Target: viral A-type inclusion protein from Bacteroidota (possibly a single domain): MKYLFFFLAASLLVLTACNNNDSKKDTASAETVLADSLNKQVDDVHIKGMAKMARLSKMQQRTQQLLDSLGKLPAKARQAATPVKEELEGLLKELNYADFAMDKWMTEFYVDHKDTLKDNLSARIEYLRSQQTVAGKVTDAILGSLQKGDSLLQRIR

Starting binder: MSEEEELAKKNIKLLKKIKKDLKKELKELEEENKKKPSEKKEKKIRRIKVFIEEIKIIIEYLKENPSNATDQLATFLENYAGYKQ

The two are predicted to dock like this:
Amino acid sequence: MKYLFFFLAASLLVLTACNNNDSKKDTASAETVLADSLNKQVDDVHIKGMAKMARLSKMQQRTQQLLDSLGKLPAKARQAATPVKEELEGLLKELNYADFAMDKWMTEFYVDHKDTLKDNLSARIEYLRSQQTVAGKVTDAILGSLQKGDSLLQRIR
Amino acid sequence: MSEEEELAKKNIKLLKKIKKDLKKELKELEEENKKKPSEKKEKKIRRIKVFIEEIKIIIEYLKENPSNATDQLATFLENYAGYKQ
């Protein structure tokens, strides 16, 4: 079934070529279709990552609240809480990195480099493939920090 | 027109109004930042530009399929409401 869908997509591309001789125009049309498809794939990754950001922000707040509470303990209890404090600090650092990475990537891709390399489709295709990888790593950082946070916060009250 | 198509149409109208409001805010903030540059304004400018691009993406998904991007739309609206406060 999966391979049938690939064959149908390839057949559509051949039909749009209209049985023309191999030419620079036909190659440029195929590159345009590929670039648009890759750009949409980057958009899809971004939309999925965006769905996690409200939850990430709430976890940042909760983690900071717990750290503040530990800081208010009497000295002996505060010393005994050092292992949990270190886990919460590590979690907060990972959450903050994921937040920063998403903001940085969105700004670079959608603002600073909007429509980059439009005059060189071959280079733009390579750029868009690389951006899918970068966006995937940003999404992984978001999901990984949230999963770590869920595990840690369940273990401590 | 189905209920899903009518809801998508209403959501697209809402997103277009938010985009128009954001573009107006962006223009005003860019003029202010020209006169008195600051890192706070520059970060806000970049945030507004990202909101505008997110709206464009969600509108495209709704146009392709009226039931598309429902979770992403809800997340955007939550983030935008928080930004307005």

All structures and effects on binding described here are computed predictions, not measurements.

## Variant 1

The binder's second helix rests Glu54 against target His46 and Met50, and Ile57 against target Asp43, Ile47 and Tyr110. What do Glu54Pro and Ile57Met do together?

Prediction: Affinity decreases sharply, and no reliable binding position emerges. Proline probably disrupts the helix, though methionine may share the blame.

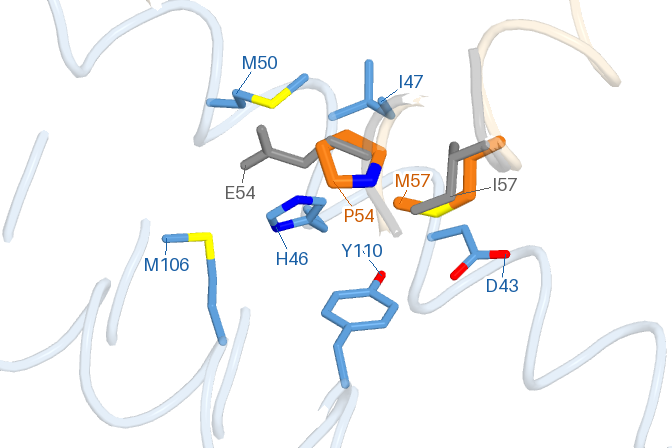
Glu54Pro and Ile57Met overlaid on the earlier pose near target Met50 and Tyr110, with old side chains gray, new ones orange and target residues blue. Each close-up shows one of several predicted models, with close polar atoms joined by dashes; some don't hold up in repeat predictions, and the text doesn't count them.

## Variant 2

Gln72, on the binder's third helix, touches target Ile47. How does Gln72Leu fare?

Prediction: It outperforms the start in silico and becomes the working design. Leucine contacts target Ile47, Met50 and Ala51, a nonpolar patch that likely prefers hydrocarbon to an amide.

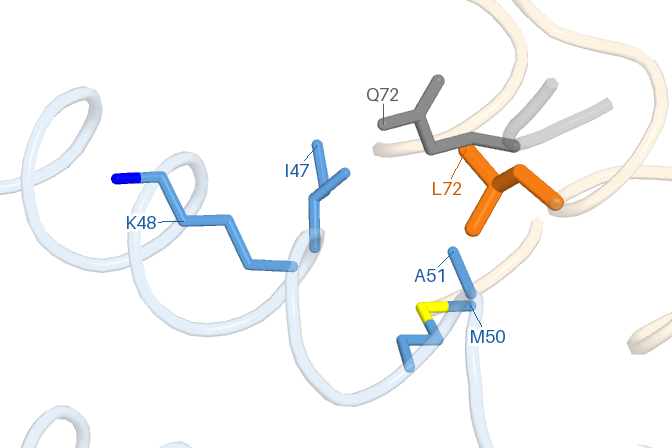
Gln72Leu beside target Ile47, Met50 and Ala51.

## Variant 3

Binder Thr75 hydrogen-bonds to the backbone of target Ala51 and lies against Met53 and Ala54. What follows from Thr75Ser?

Prediction: Affinity increases, and serine stays. It hydrogen-bonds to the target backbone at Met50, Ala51 and Ala54. Losing the methyl group may let the hydroxyl settle closer.

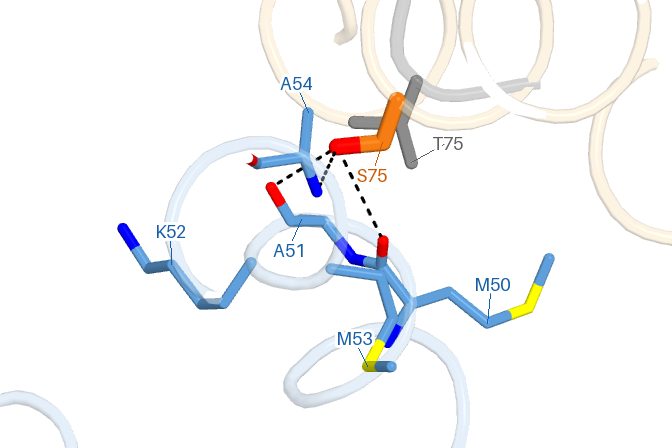
Thr75Ser with target Met50, Ala51 and Ala54.

## Variant 4

Binder Arg46 touches target Thr107, while binder Glu53 meets target Tyr110 and forms a salt bridge with Lys114. What about Arg46Tyr with Glu53Arg?

Prediction: The variant underperforms badly in silico, with no dependable docking arrangement. Arg53 could repel target Lys114, but losing Arg46 may matter too.

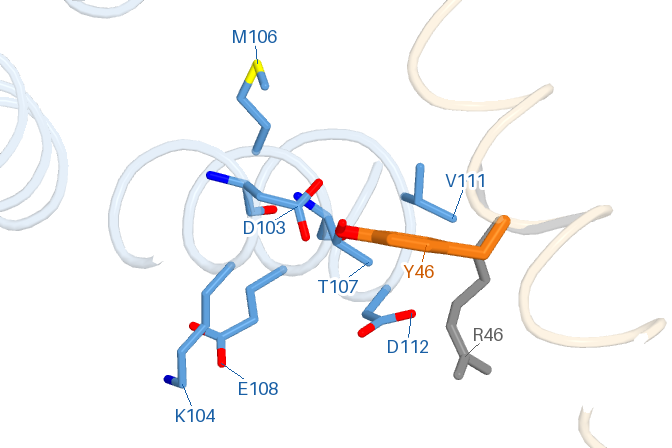
Arg46Tyr overlaid on the earlier pose, near target Thr107, Val111 and Asp112.

## Variant 5

Binder Glu54 now contacts target Met50 and Met106, and binder Asp71 grazes target Ala51 and Lys52. How do Glu54Ile and Asp71Ala compare?

Prediction: A weaker binder is expected. Ile54 adds target Tyr110 to its contacts, while Ala71 only brushes Ala51. The contacts do not explain the decline.

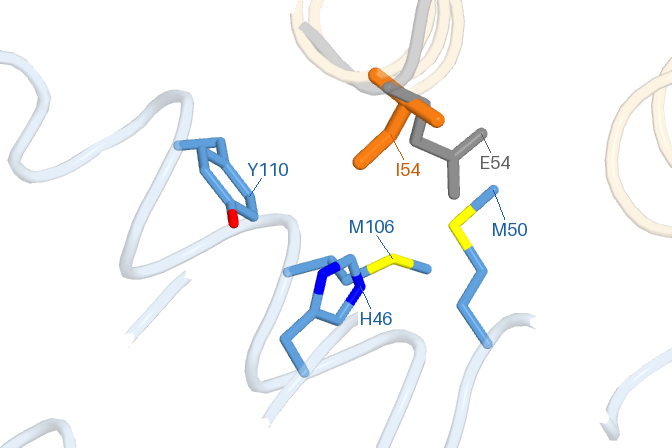
Glu54Ile among target His46, Met50, Met106 and Tyr110.

## Variant 6

Binder Val50 touches target Met106 and Thr107; binder Ile57 touches target Asp43, Ile47 and Tyr110. What happens with Val50Leu and Ile57Val?

Prediction: Affinity increases, and both enter the working design. Leu50 trades target Thr107 for Val111, and Val57 keeps the same partners. Leucine may reach the nonpolar surface better, though neither mutation is tested alone.

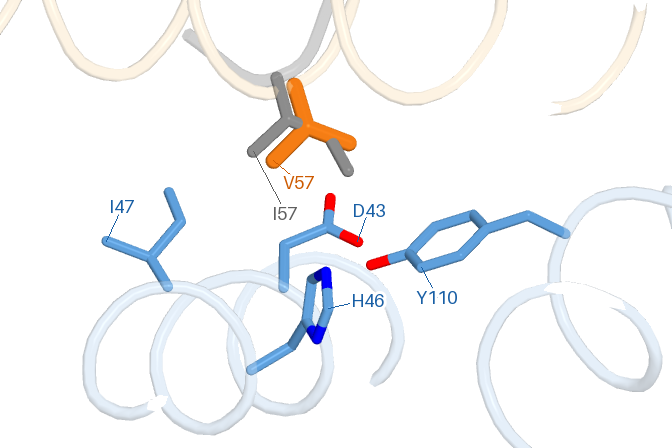
Ile57Val against target Asp43, Ile47 and Tyr110.

## Variant 7

Binder Glu64 forms a salt bridge with target Lys40. What is the effect of Glu64Leu?

Prediction: Affinity decreases. Leucine finds no lasting target contact, and a greasy side chain may be ill suited to this polar edge.

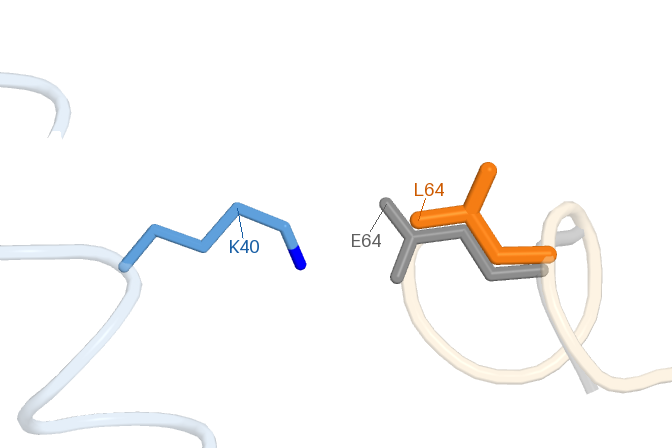
Glu64Leu near target Lys40.

## Variant 8

Asn65, in a binder loop, makes no consistent contact with the target. What does Asn65His do?

Prediction: Affinity is essentially unchanged, probably because histidine also stays clear of the target. Asn65 remains.

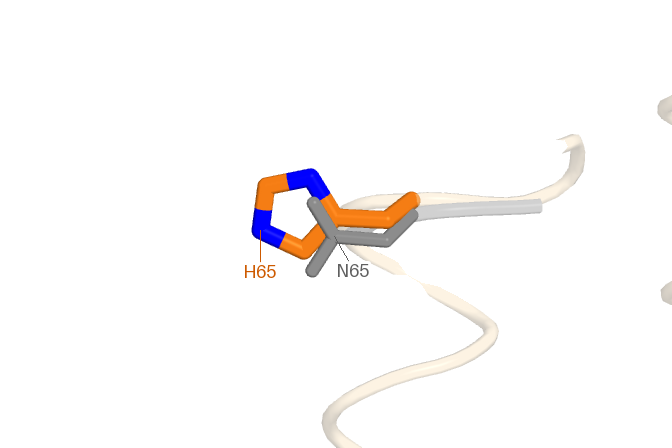
Asn65His, with no target residue close enough to draw.

## Variant 9

Binder Lys56 sits near the similarly charged target Lys114, and binder Val57 rests on target Asp43, Ile47 and Tyr110. How do Lys56Ala and Val57Ser fare?

Prediction: This is expected to be a much weaker binder. Ala56 leaves the interface, Ser57 only skims valine's partners, and the binder shifts. Lost nonpolar packing plausibly outweighs any relief from repulsion.

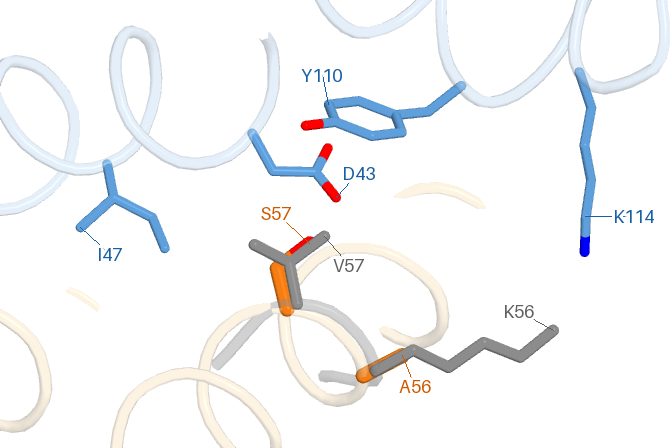
Lys56Ala and Val57Ser near target Asp43, Ile47, Tyr110 and Lys114.

## Variant 10

Binder Leu73 and Ala74 lack steady target contacts, and binder Glu78 brushes target Ala54 and Lys58. What comes of Leu73Ile, Ala74Lys and Glu78Val?

Prediction: The variant outperforms the working design in silico and replaces it. Ile73 stays off the target, Val78 grazes target Ala54, and Lys74 approaches the positive target Lys58. These contacts offer no clear reason for the gain.

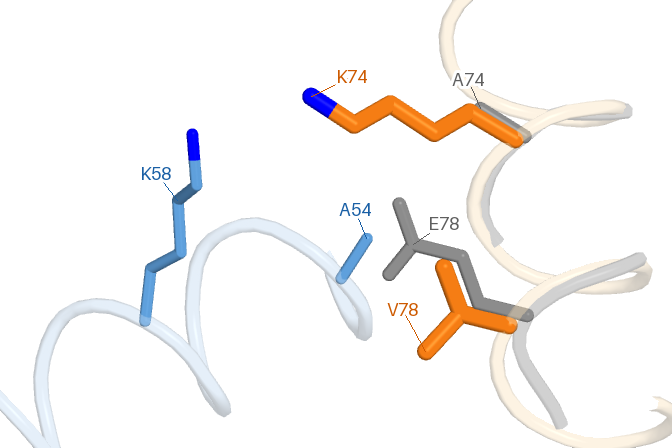
Ala74Lys and Glu78Val near target Ala54 and Lys58.

## Variant 11

Binder Arg46 now forms a salt bridge with target Asp112. What does Arg46Leu change?

Prediction: Affinity decreases steeply. Leucine lies against target Thr107 and Val111, but this packing apparently cannot replace arginine's long reach and positive charge.

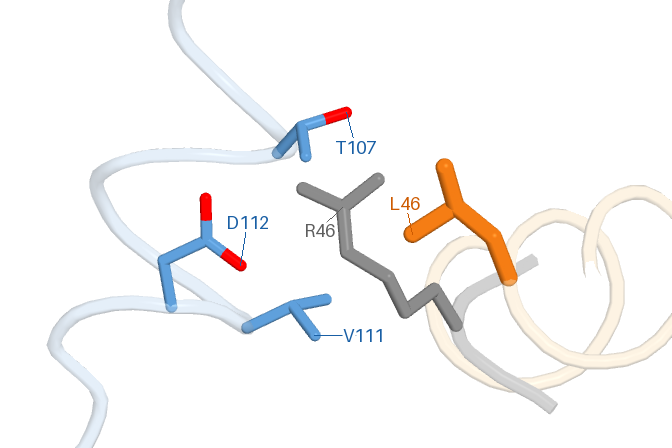
Arg46Leu with target Thr107, Val111 and Asp112.

## Variant 12

Binder Tyr61 leans on target Ile47. How does Tyr61Val perform?

Prediction: A far weaker binder is expected. Valine still touches Ile47, so contacts alone do not explain this. A flat ring may cover that residue better, or valine may strain the helix.

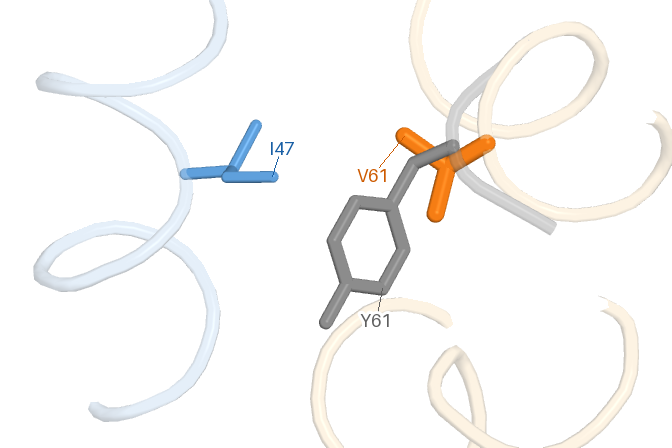
Tyr61Val beside target Ile47.

## Variant 13

Binder Leu50 nestles against target Met106, Tyr110 and Val111. What about Leu50Phe?

Prediction: It underperforms in silico. Phenylalanine retains only Met106, suggesting that a rigid ring fits here less well than a branched aliphatic chain.

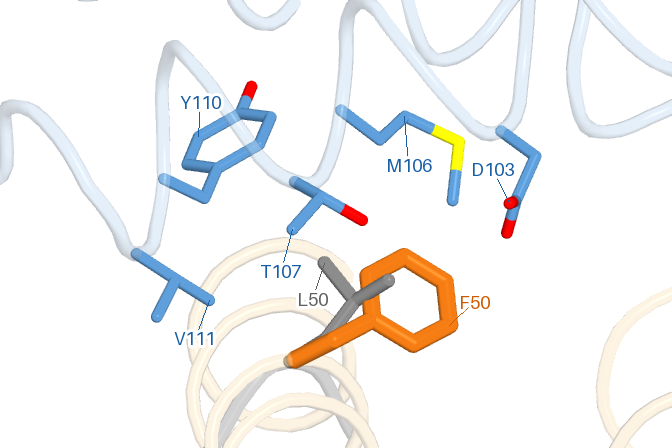
Leu50Phe near target Met106, Tyr110 and Val111.

## Variant 14

Asn79 and Gly82, late in the binder's third helix, have no persistent target contacts. What do Asn79Met and Gly82Arg do?

Prediction: Affinity increases, and both are carried forward. Met79 packs against target Met50 and Met106, while Arg82 forms a salt bridge with target Asp99. Binder Glu54 also gains a hydrogen bond to target His46. The pair probably extends the interface, though their separate contributions are unknown.

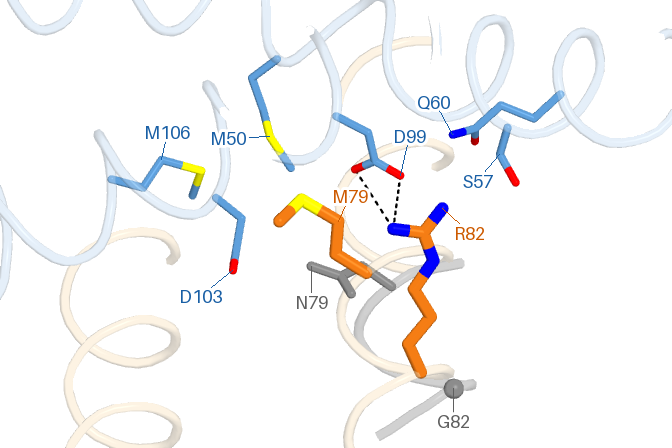
Asn79Met and Gly82Arg with target Met50, Asp99 and Met106.

## Variant 15

Binder Arg46 pairs with target Asp112, and binder Ser75 hydrogen-bonds to the target backbone at Met50, Ala51, Met53 and Ala54. What follows from Arg46Thr and Ser75Glu?

Prediction: The variant falls far behind in silico. Thr46 loses the salt bridge, and Glu75 keeps a backbone bond only to Ala54. Binder Arg82 also parts from target Asp99. Both mutations plausibly hurt, with glutamate likely too large for serine's niche.

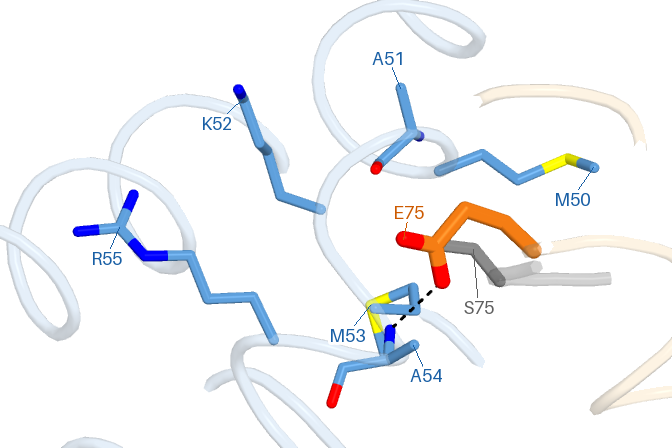
Ser75Glu beside target Met50, Ala51, Met53 and Ala54.

## Variant 16

Asn33, in the binder's first helix, is away from the interface; binder Tyr61 touches target Ile47, and binder Glu64 pairs with target Lys40. How do Asn33Tyr, Tyr61His and Glu64Lys fare?

Prediction: Affinity holds about level, and none is kept. His61 still contacts Ile47, consistent with a ring being useful there. Neither Tyr33 nor Lys64 steadily engages the target.

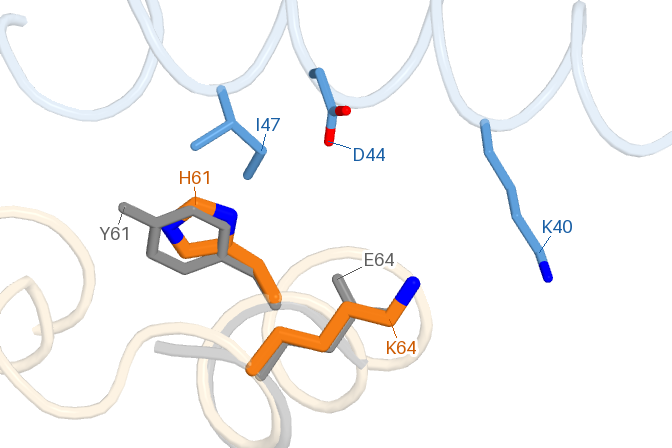
Tyr61His and Glu64Lys near target Lys40, Asp44 and Ile47.

## Variant 17

Binder Leu72 contacts target Ile47, Met50 and Ala51; binder Lys74 now touches target Ala54, and binder Phe76 grazes target Met50. What happens with Leu72Tyr, Lys74Met and Phe76Pro?

Prediction: Affinity decreases greatly. Tyr72 loses Met50, while Met74 and Pro76 make no stable contact. Proline may distort the third helix, but the three effects cannot be separated.

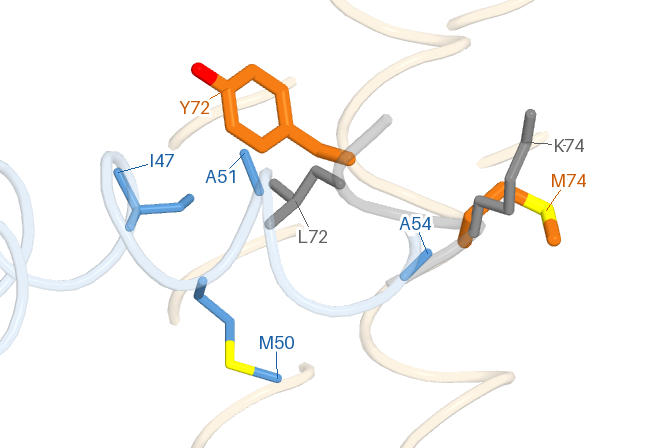
Leu72Tyr and Lys74Met near target Ile47, Met50, Ala51 and Ala54.

## Variant 18

Binder Glu64 pairs with target Lys40, while Ser67, in a binder loop, has no regular target partner. What do Glu64Lys and Ser67Ala do?

Prediction: Affinity is about the same, and neither is adopted. Ala67 stays off the target, and Lys64 sits near the like charge of Lys40. The salt bridge thus seems dispensable, and leucine's earlier penalty may reflect its nonpolar character.

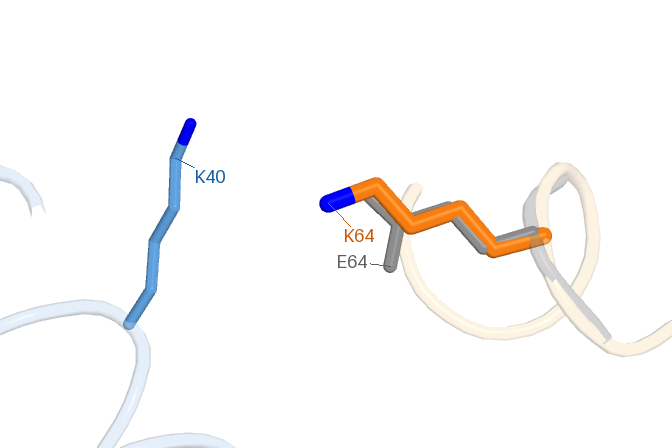
Glu64Lys near target Lys40.

## What this target wants

Variant 14 is the best design overall, expected to be a much stronger binder than the start, with a confidently modelled interface. It carries Val50Leu, Ile57Val, Gln72Leu, Leu73Ile, Ala74Lys, Thr75Ser, Glu78Val, Asn79Met and Gly82Arg.

Final binder: MSEEEELAKKNIKLLKKIKKDLKKELKELEEENKKKPSEKKEKKIRRIKLFIEEIKVIIEYLKENPSNATDLIKSFLVMYARYKQ

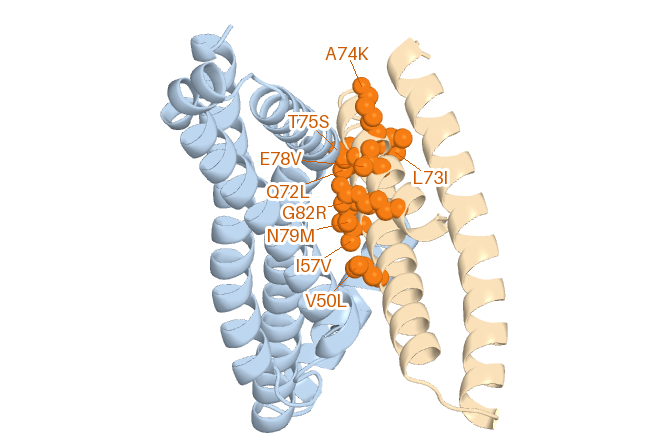
The final complex, with the target pale blue, the binder pale orange and side chains that differ from the start as orange spheres.

The predictions favor two binder helices covering the target's nonpolar Ile47, Met50, Met106, Tyr110 and Val111. They favor moderately sized nonpolar side chains at binder positions 50, 57, 72 and 79, a ring at 61, and a small serine at 75 that reaches the target backbone.

Around this core, they favor binder Arg46 facing target Asp112. The modelled complex also pairs binder Arg47, Glu53 and Arg82 with target Asp103, Lys114 and Asp99, respectively, though these pairs are not tested individually. Binder position 64 appears to accept either charge.

The predictions argue against replacing Arg46, or placing phenylalanine at 50, valine at 61 or leucine at 64. Helical prolines, arginine at 53, isoleucine at 54, serine at 57 and glutamate at 75 also look unfavorable, although each appears only alongside other mutations.